# Fitting a helical minibinder to a Rubrobacter monooxygenase

A binder for this site on a Rubrobacter monooxygenase faced a problem of mixed chemistry. The target's largely helical surface set nonpolar side chains beside carboxylates and amides, and polar groups are costly to bury without partners. The starting design, a 66-residue minibinder, approached it with two helices. All structures and binding effects described here came from computation, and none was measured in a laboratory.

Target sequence: MHVQIITFGLAGLSDEEYRSNCEAIAPAFTQLPGLIGKTWLANAETNTYGGVYLWRDRRAMENYEASDIYRGMLANPHLVGVNARSFSVIEAATSVTSNLDGPDRYEPETRLQYAPGGAVFLP

Starting binder sequence: MSSEERVALAMMLLDQIWFTSSEQIRYRKRLERGGDDERIERILRKLEKMKEKLVEMLIEVIKAEQ

Backbone model:
């Protein structure tokens, strides 16, 4: 498996507009060959948005980077400072920590609550 | 269609979906203020239908490349 992290800022587009757009286009991303899952990211405080993509392999990621939709997104003037990084997955370690979300694993007793500003990374 | 034309189409579809989302937000805020509710709800339904069609076209662009 291969992980891709893409981040960017918004220009001339609000947080609310971007979030609505993400919800609309998410079904189109289900059609990308070799995409296992995408976590959609938002941080209005730092004007930082993006996604964490889980690809079946590096080739599927590279095919996406060459695709018309990716190149069309990069040409969009509302996305500024696009940064893309990719990583191979350390499969054995990742397998140990996969699917840890259960009702009894975490019970907050005294609250320092961290709420991540995006969707949960899919298993 | 050339590669450059397909990229331009993808960018244009993405931009039109963003514009439609922006318009829906504007009209939803007008609806919260009240008055003219039936007309505004009709406009919101038209915008949703338009956005659905644009997303279908984006899906076809993705499929055509494969």

Every mutation was made in the binder, on the best design so far, and each mutant was compared with that design.

## The acidic edge

The first mutation, Ile25→Asn, replaced a helix 1 residue that lay against the target's Glu16 and Glu17. Its predicted effect on binding was detrimental. Asparagine kept the contact with Glu16 but lost Glu17. Glutamate has a nonpolar stem beneath its charge, which isoleucine probably covered better.

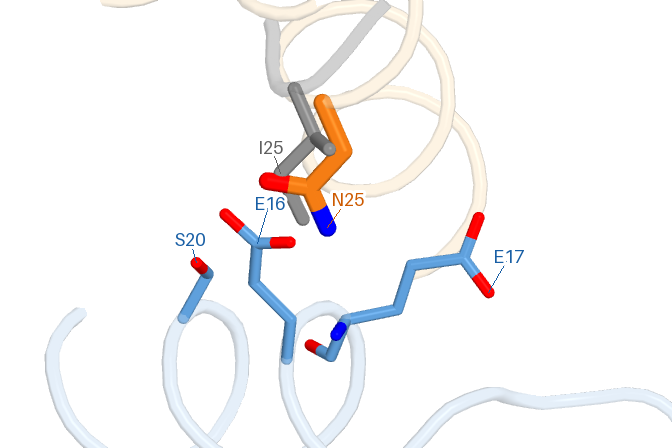
Ile25→Asn beside target Glu16, Glu17 and Ser20, with the old side chain gray, the new one orange and target residues blue. In every panel, a dashed line is a polar contact in that particular model; some don't hold up in repeat predictions, and the text doesn't count them.

Gln24→Arg changed the neighboring residue, which only grazed the target's Ser20. Per the model, it probably did not alter affinity. Arginine also just brushed Ser20, and its charge found no partner. Binder Val55 lost contact with target Ala24, and the starting design was retained.

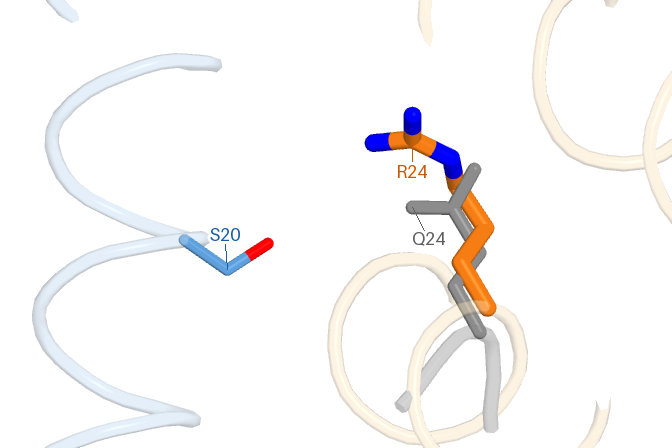
Gln24→Arg near target Ser20.

## The middle of the interface

Ile59→His altered a helix 2 residue that rested on the target's Ala28 and Gln31. The resulting complex was predicted to be far looser than with the best design so far. The mutant could not be placed reliably on the target, so its contacts were unknown. A flat, polar ring may have fitted poorly where a branched hydrocarbon had sat.

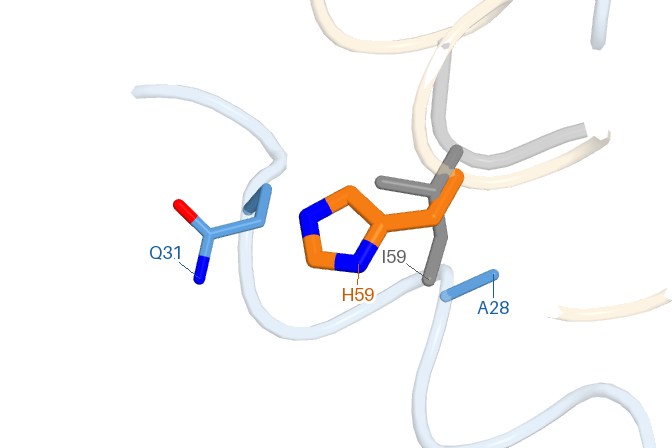
Ile59→His with target Ala28 and Gln31.

Consider Leu14→Lys, in helix 1, where leucine touched the target's Ile25 and Met73. Predicted affinity fell sharply, and no dependable binding arrangement emerged. The likely reason was the cost of stripping water from a charged amine among nonpolar neighbors.

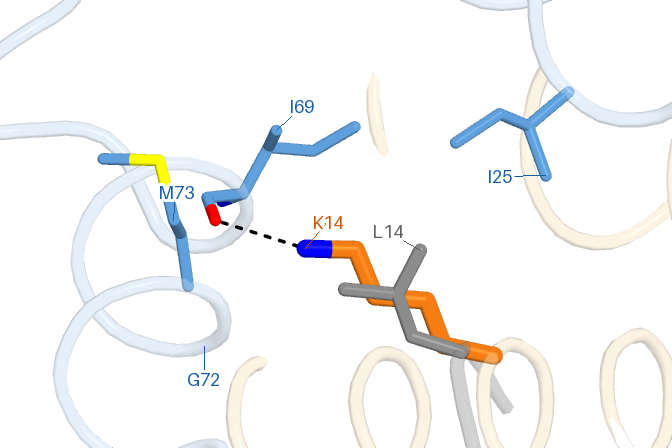
Leu14→Lys with target Ile25, Ile69, Gly72 and Met73.

Leu14→Phe replaced the same leucine, again at the contact with target Ile25 and Met73. With this mutation, the target was expected to find the binder a tighter partner. The ring kept both contacts and added target Ile69 and Gly72, while binder Ala10 also reached Ile69. A larger nonpolar side chain probably filled the space more completely. Phe14 was carried forward.

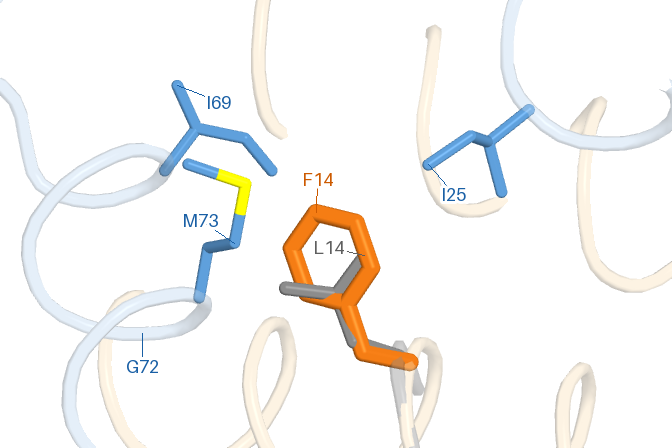
Leu14→Phe with target Ile25, Ile69, Gly72 and Met73.

One helical turn along, Trp18→Met replaced a ring that lay against the target's Leu13, Asn21 and His78. In this mutant, the modelled association was stronger than in the best design so far. Methionine kept all three contacts and gained a backbone hydrogen bond to Asn21. Binder Val61 reached target Ile69, although binder Phe14, Val55 and Leu58 lost target Gly72, Ala24 and Ile69, respectively. The flexible side chain may have let the helix settle more comfortably. Met18 was kept.

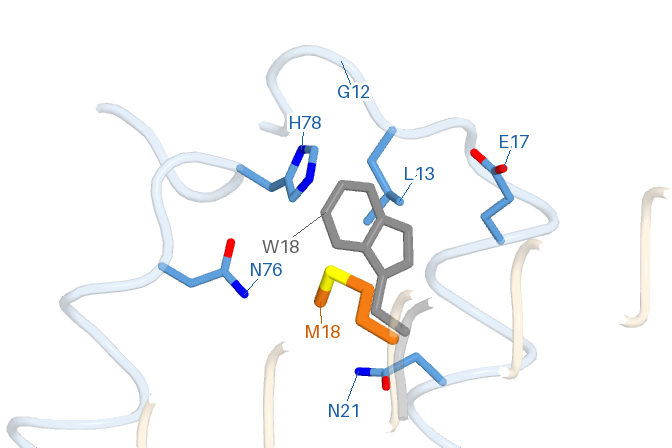
Trp18→Met with target Gly12, Leu13, Glu17, Asn21, Asn76 and His78.

## Across the two helices

Lys63→Arg changed a residue near the end of helix 2 that leaned on the target's Gln31. Its computed effect on binding was neutral. Arginine formed a hydrogen bond to Gln31, and binder Phe14 regained target Gly72. A hydrogen bond at an edge may merely replace one made with water. Lysine stayed.

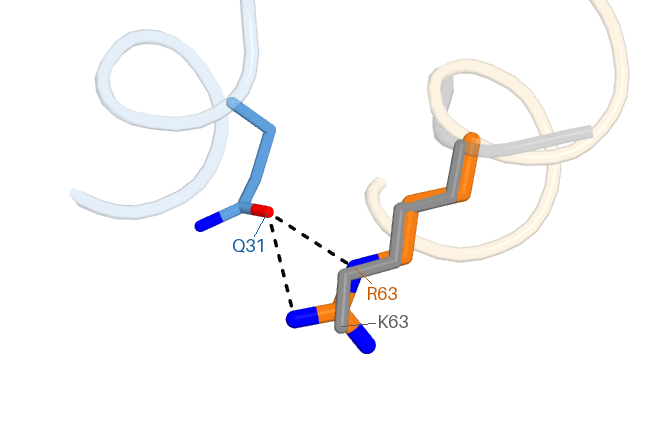
Lys63→Arg beside target Gln31.

Ile25→Val shortened the binder side chain covering target Glu16 and Glu17. According to the model, affinity was probably unchanged. Valine retained both contacts, though binder Phe14 lost touch with the target's Ile25. Taken with the asparagine mutant, this suggested that a branched, nonpolar side chain mattered more than its exact length. Isoleucine was retained.

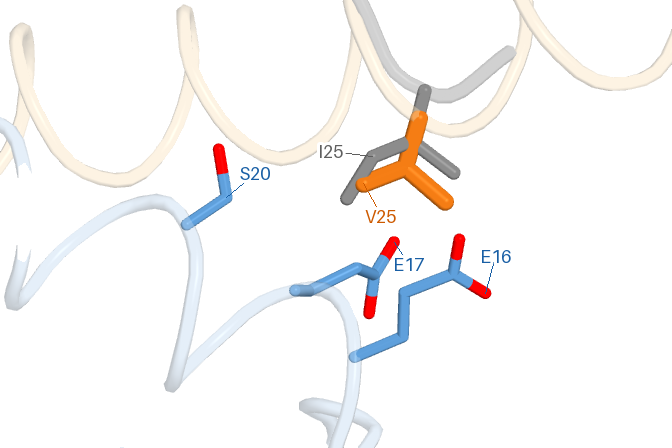
Ile25→Val beside target Glu16, Glu17 and Ser20.

Phe14→Glu and Ser22→Asp were made together in helix 1. Phe14 had touched target Ile25, Ile69 and Met73, while Ser22 had rested against target Glu17 and hydrogen-bonded to it. The complex was predicted to be much looser, with no trustworthy placement of the binder. Glu14 would bring charge into a nonpolar patch, echoing Lys14, and Asp22 could repel Glu17. Either or both might have been responsible.

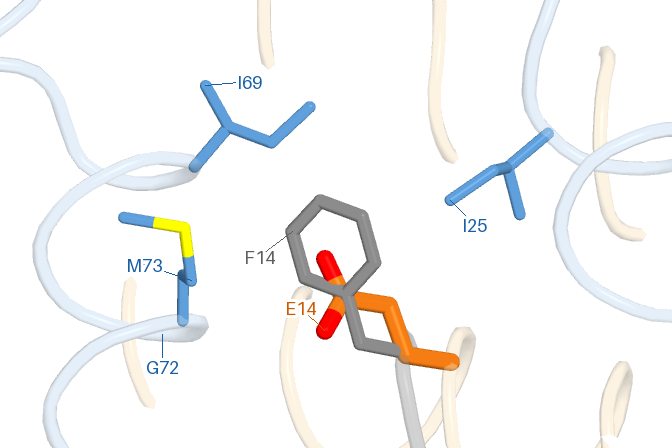
Phe14→Glu with target Ile25, Ile69, Gly72 and Met73.

Consider next Met57→Gln, at a helix 2 position with no persistent target contact. Predicted affinity was neither raised nor lowered. Glutamine also stayed clear of the target, which probably explained the indifference. Binder Phe14 and Leu58 recovered target Gly72 and Ile69, respectively, but the mutation was not adopted.

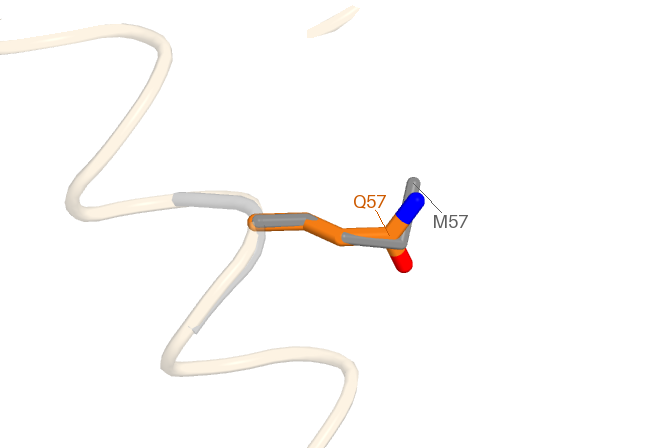
Met57→Gln, with no target residue near enough to be drawn.

Met11→Ala and Val61→Leu changed one residue in each helix. Met11 had lain over target Gly72 and Ala75, and Val61 against target Ile69. With both mutations, the binder was predicted to be a tighter partner. Ala11 touched only Gly72, and Leu61 still touched Ile69. Less bulk at one position or more reach at the other may have improved the fit, but the contacts did not explain the gain and neither mutation was tested alone. Both were carried forward.

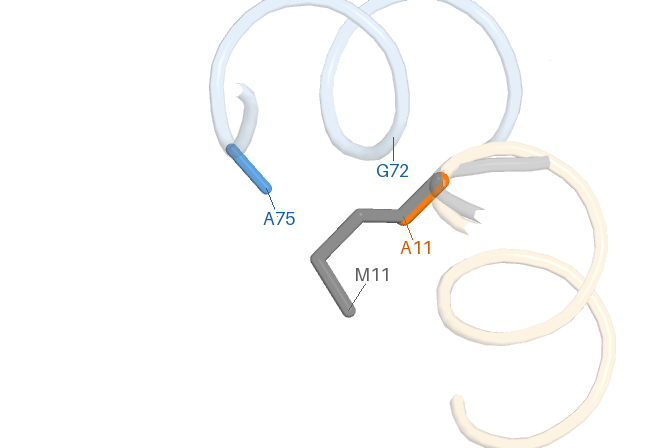
Met11→Ala with target Gly72 and Ala75.

Ile17→His was paired with Gln66→Leu. Ile17, in helix 1, had touched the target's Ile25; the terminal Gln66 had touched target Pro33 and hydrogen-bonded to the backbone of Gln31. In this mutant, the modelled association was about as strong as in the best design so far.

His17 kept target Ile25, reached Ala24, and met Asn21 with a hydrogen bond. Leu66 kept Pro33 and added target Ser67 but gave up its hydrogen bond. Other contacts shifted too: binder Asp15 gained a hydrogen bond to target Asn76, for example, while binder Met18 lost that residue. Gains and losses may have cancelled, and neither mutation was kept.

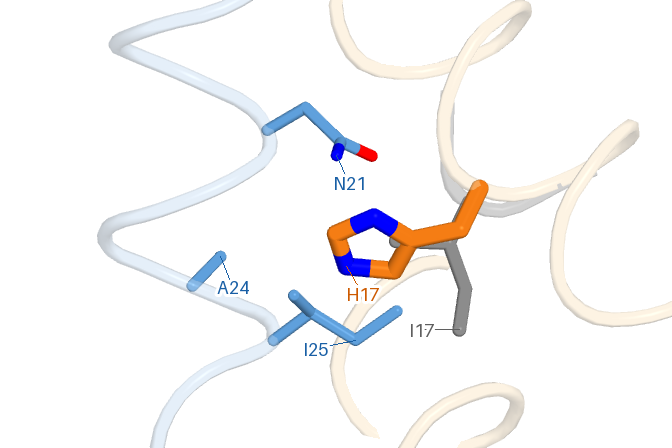
Ile17→His with target Asn21, Ala24 and Ile25.

## The rim and the outer surface

Lys63→Arg was tried again, now alongside Ala11 and Leu61, with lysine still resting on target Gln31. The predicted effect on binding was neutral. Arginine again made a hydrogen bond to Gln31, apparently worth no more than the contact it replaced, and lysine remained.

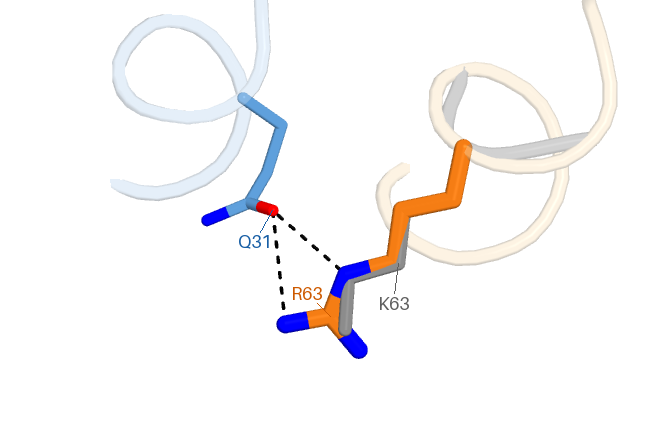
Lys63→Arg next to target Gln31.

Ile25→Val was also repeated in this background, where isoleucine still covered target Glu16 and Glu17. Per the model, it probably left affinity as it was. Valine held both glutamates, and binder Phe14 again lost the target's Ile25. The missing carbon seemed to matter little, and the mutation was set aside.

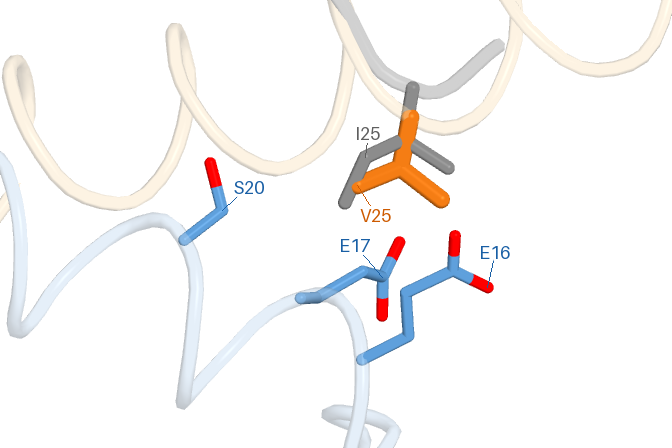
Ile25→Val next to target Glu16, Glu17 and Ser20.

Gln24→Lys in helix 1 came with Lys49→Arg in helix 2; neither original residue had a lasting target contact in this design. The modelled complex was likely no different in tightness. The replacements also made no lasting contact, probably facing solvent, while binder Phe14 lost the target's Ile25. Neither was adopted.

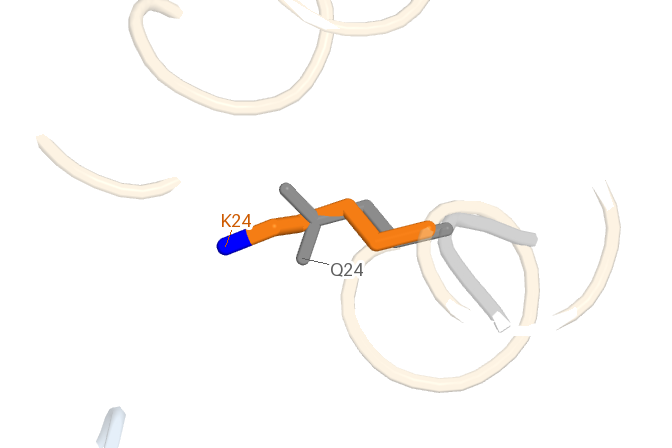
Gln24→Lys, with no target residue close enough to show.

Consider Arg42→Glu, a charge reversal at a helix 2 residue that did not steadily touch the target. Computed affinity stayed about level. Glutamate made no steady contact either, so the charge was probably too remote to matter. Arginine stayed.

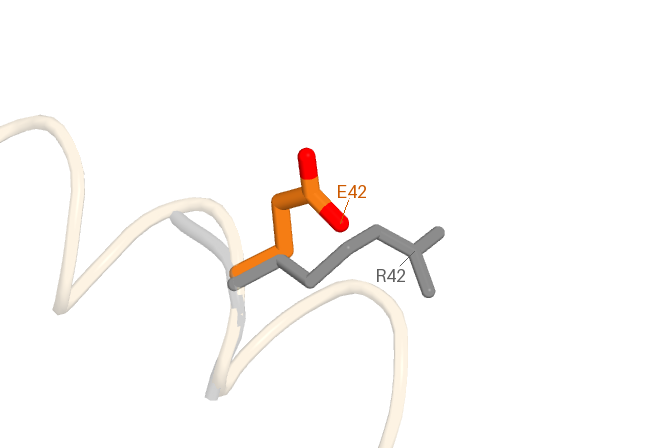
Arg42→Glu, with no target residue within drawing range.

Ile62→Val was combined with Lys63→Arg in helix 2. Ile62 had nestled among target Ala28, Gln31, Leu32 and Ile69, with Lys63 against Gln31. With this pair, the target was expected to find the binder an essentially unchanged partner. Val62 lost only Ala28, and Arg63 both touched and hydrogen-bonded to Gln31. Binder Phe14, Leu58 and Ile59 gained target Gly72, Ile25 and Pro27, respectively, perhaps compensating for the smaller side chain. The pair was not kept.

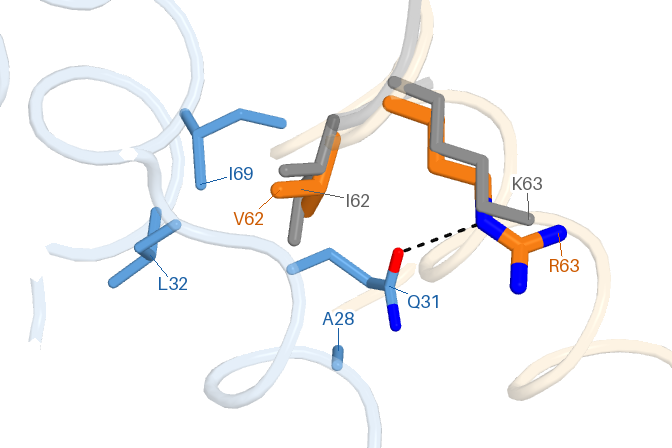
Ile62→Val and Lys63→Arg with target Ala28, Gln31, Leu32 and Ile69.

## The whole interface

The best design overall carried Met11→Ala, Leu14→Phe, Trp18→Met and Val61→Leu. It was predicted to bind far better than the starting design, and its interface was modelled with confidence.

Final binder sequence: MSSEERVALAAMLFDQIMFTSSEQIRYRKRLERGGDDERIERILRKLEKMKEKLVEMLIELIKAEQ

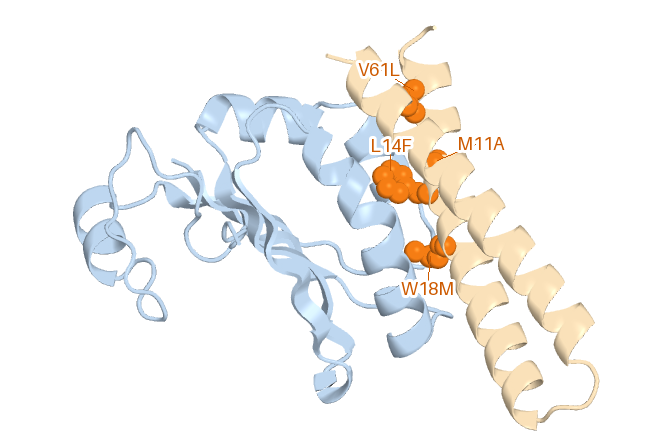
The final complex, with the target pale blue, the binder pale orange and side chains that differ from the start as orange spheres.

The predictions favored a nonpolar center. Binder position 14 did best with a large hydrophobic side chain, phenylalanine, against target Ile25, Ile69 and Met73. At position 18, flexible methionine was preferred to tryptophan beside target Leu13, Asn21 and His78. Small Ala11 over target Gly72 and Leu61 against target Ile69 were favored as a pair.

Around this center, the predictions favored branched hydrocarbons: isoleucine at binder position 59 on target Ala28 and Gln31, and isoleucine or valine at position 25 over the target's glutamates. Binder Ile62 supplied broad packing, with valine tolerated alongside Arg63. Salt bridges from binder Arg6 to target Asp68 and binder Lys29 to target Glu16 were present in both the starting and final designs, though their worth was untested. The substitutions tried at binder positions 24, 42, 49, 57 and 63 made little predicted difference.

The models argued against charge at binder position 14, histidine at 59 and asparagine at 25. Aspartate at 22, facing target Glu17, remained suspect, although it was never tested alone.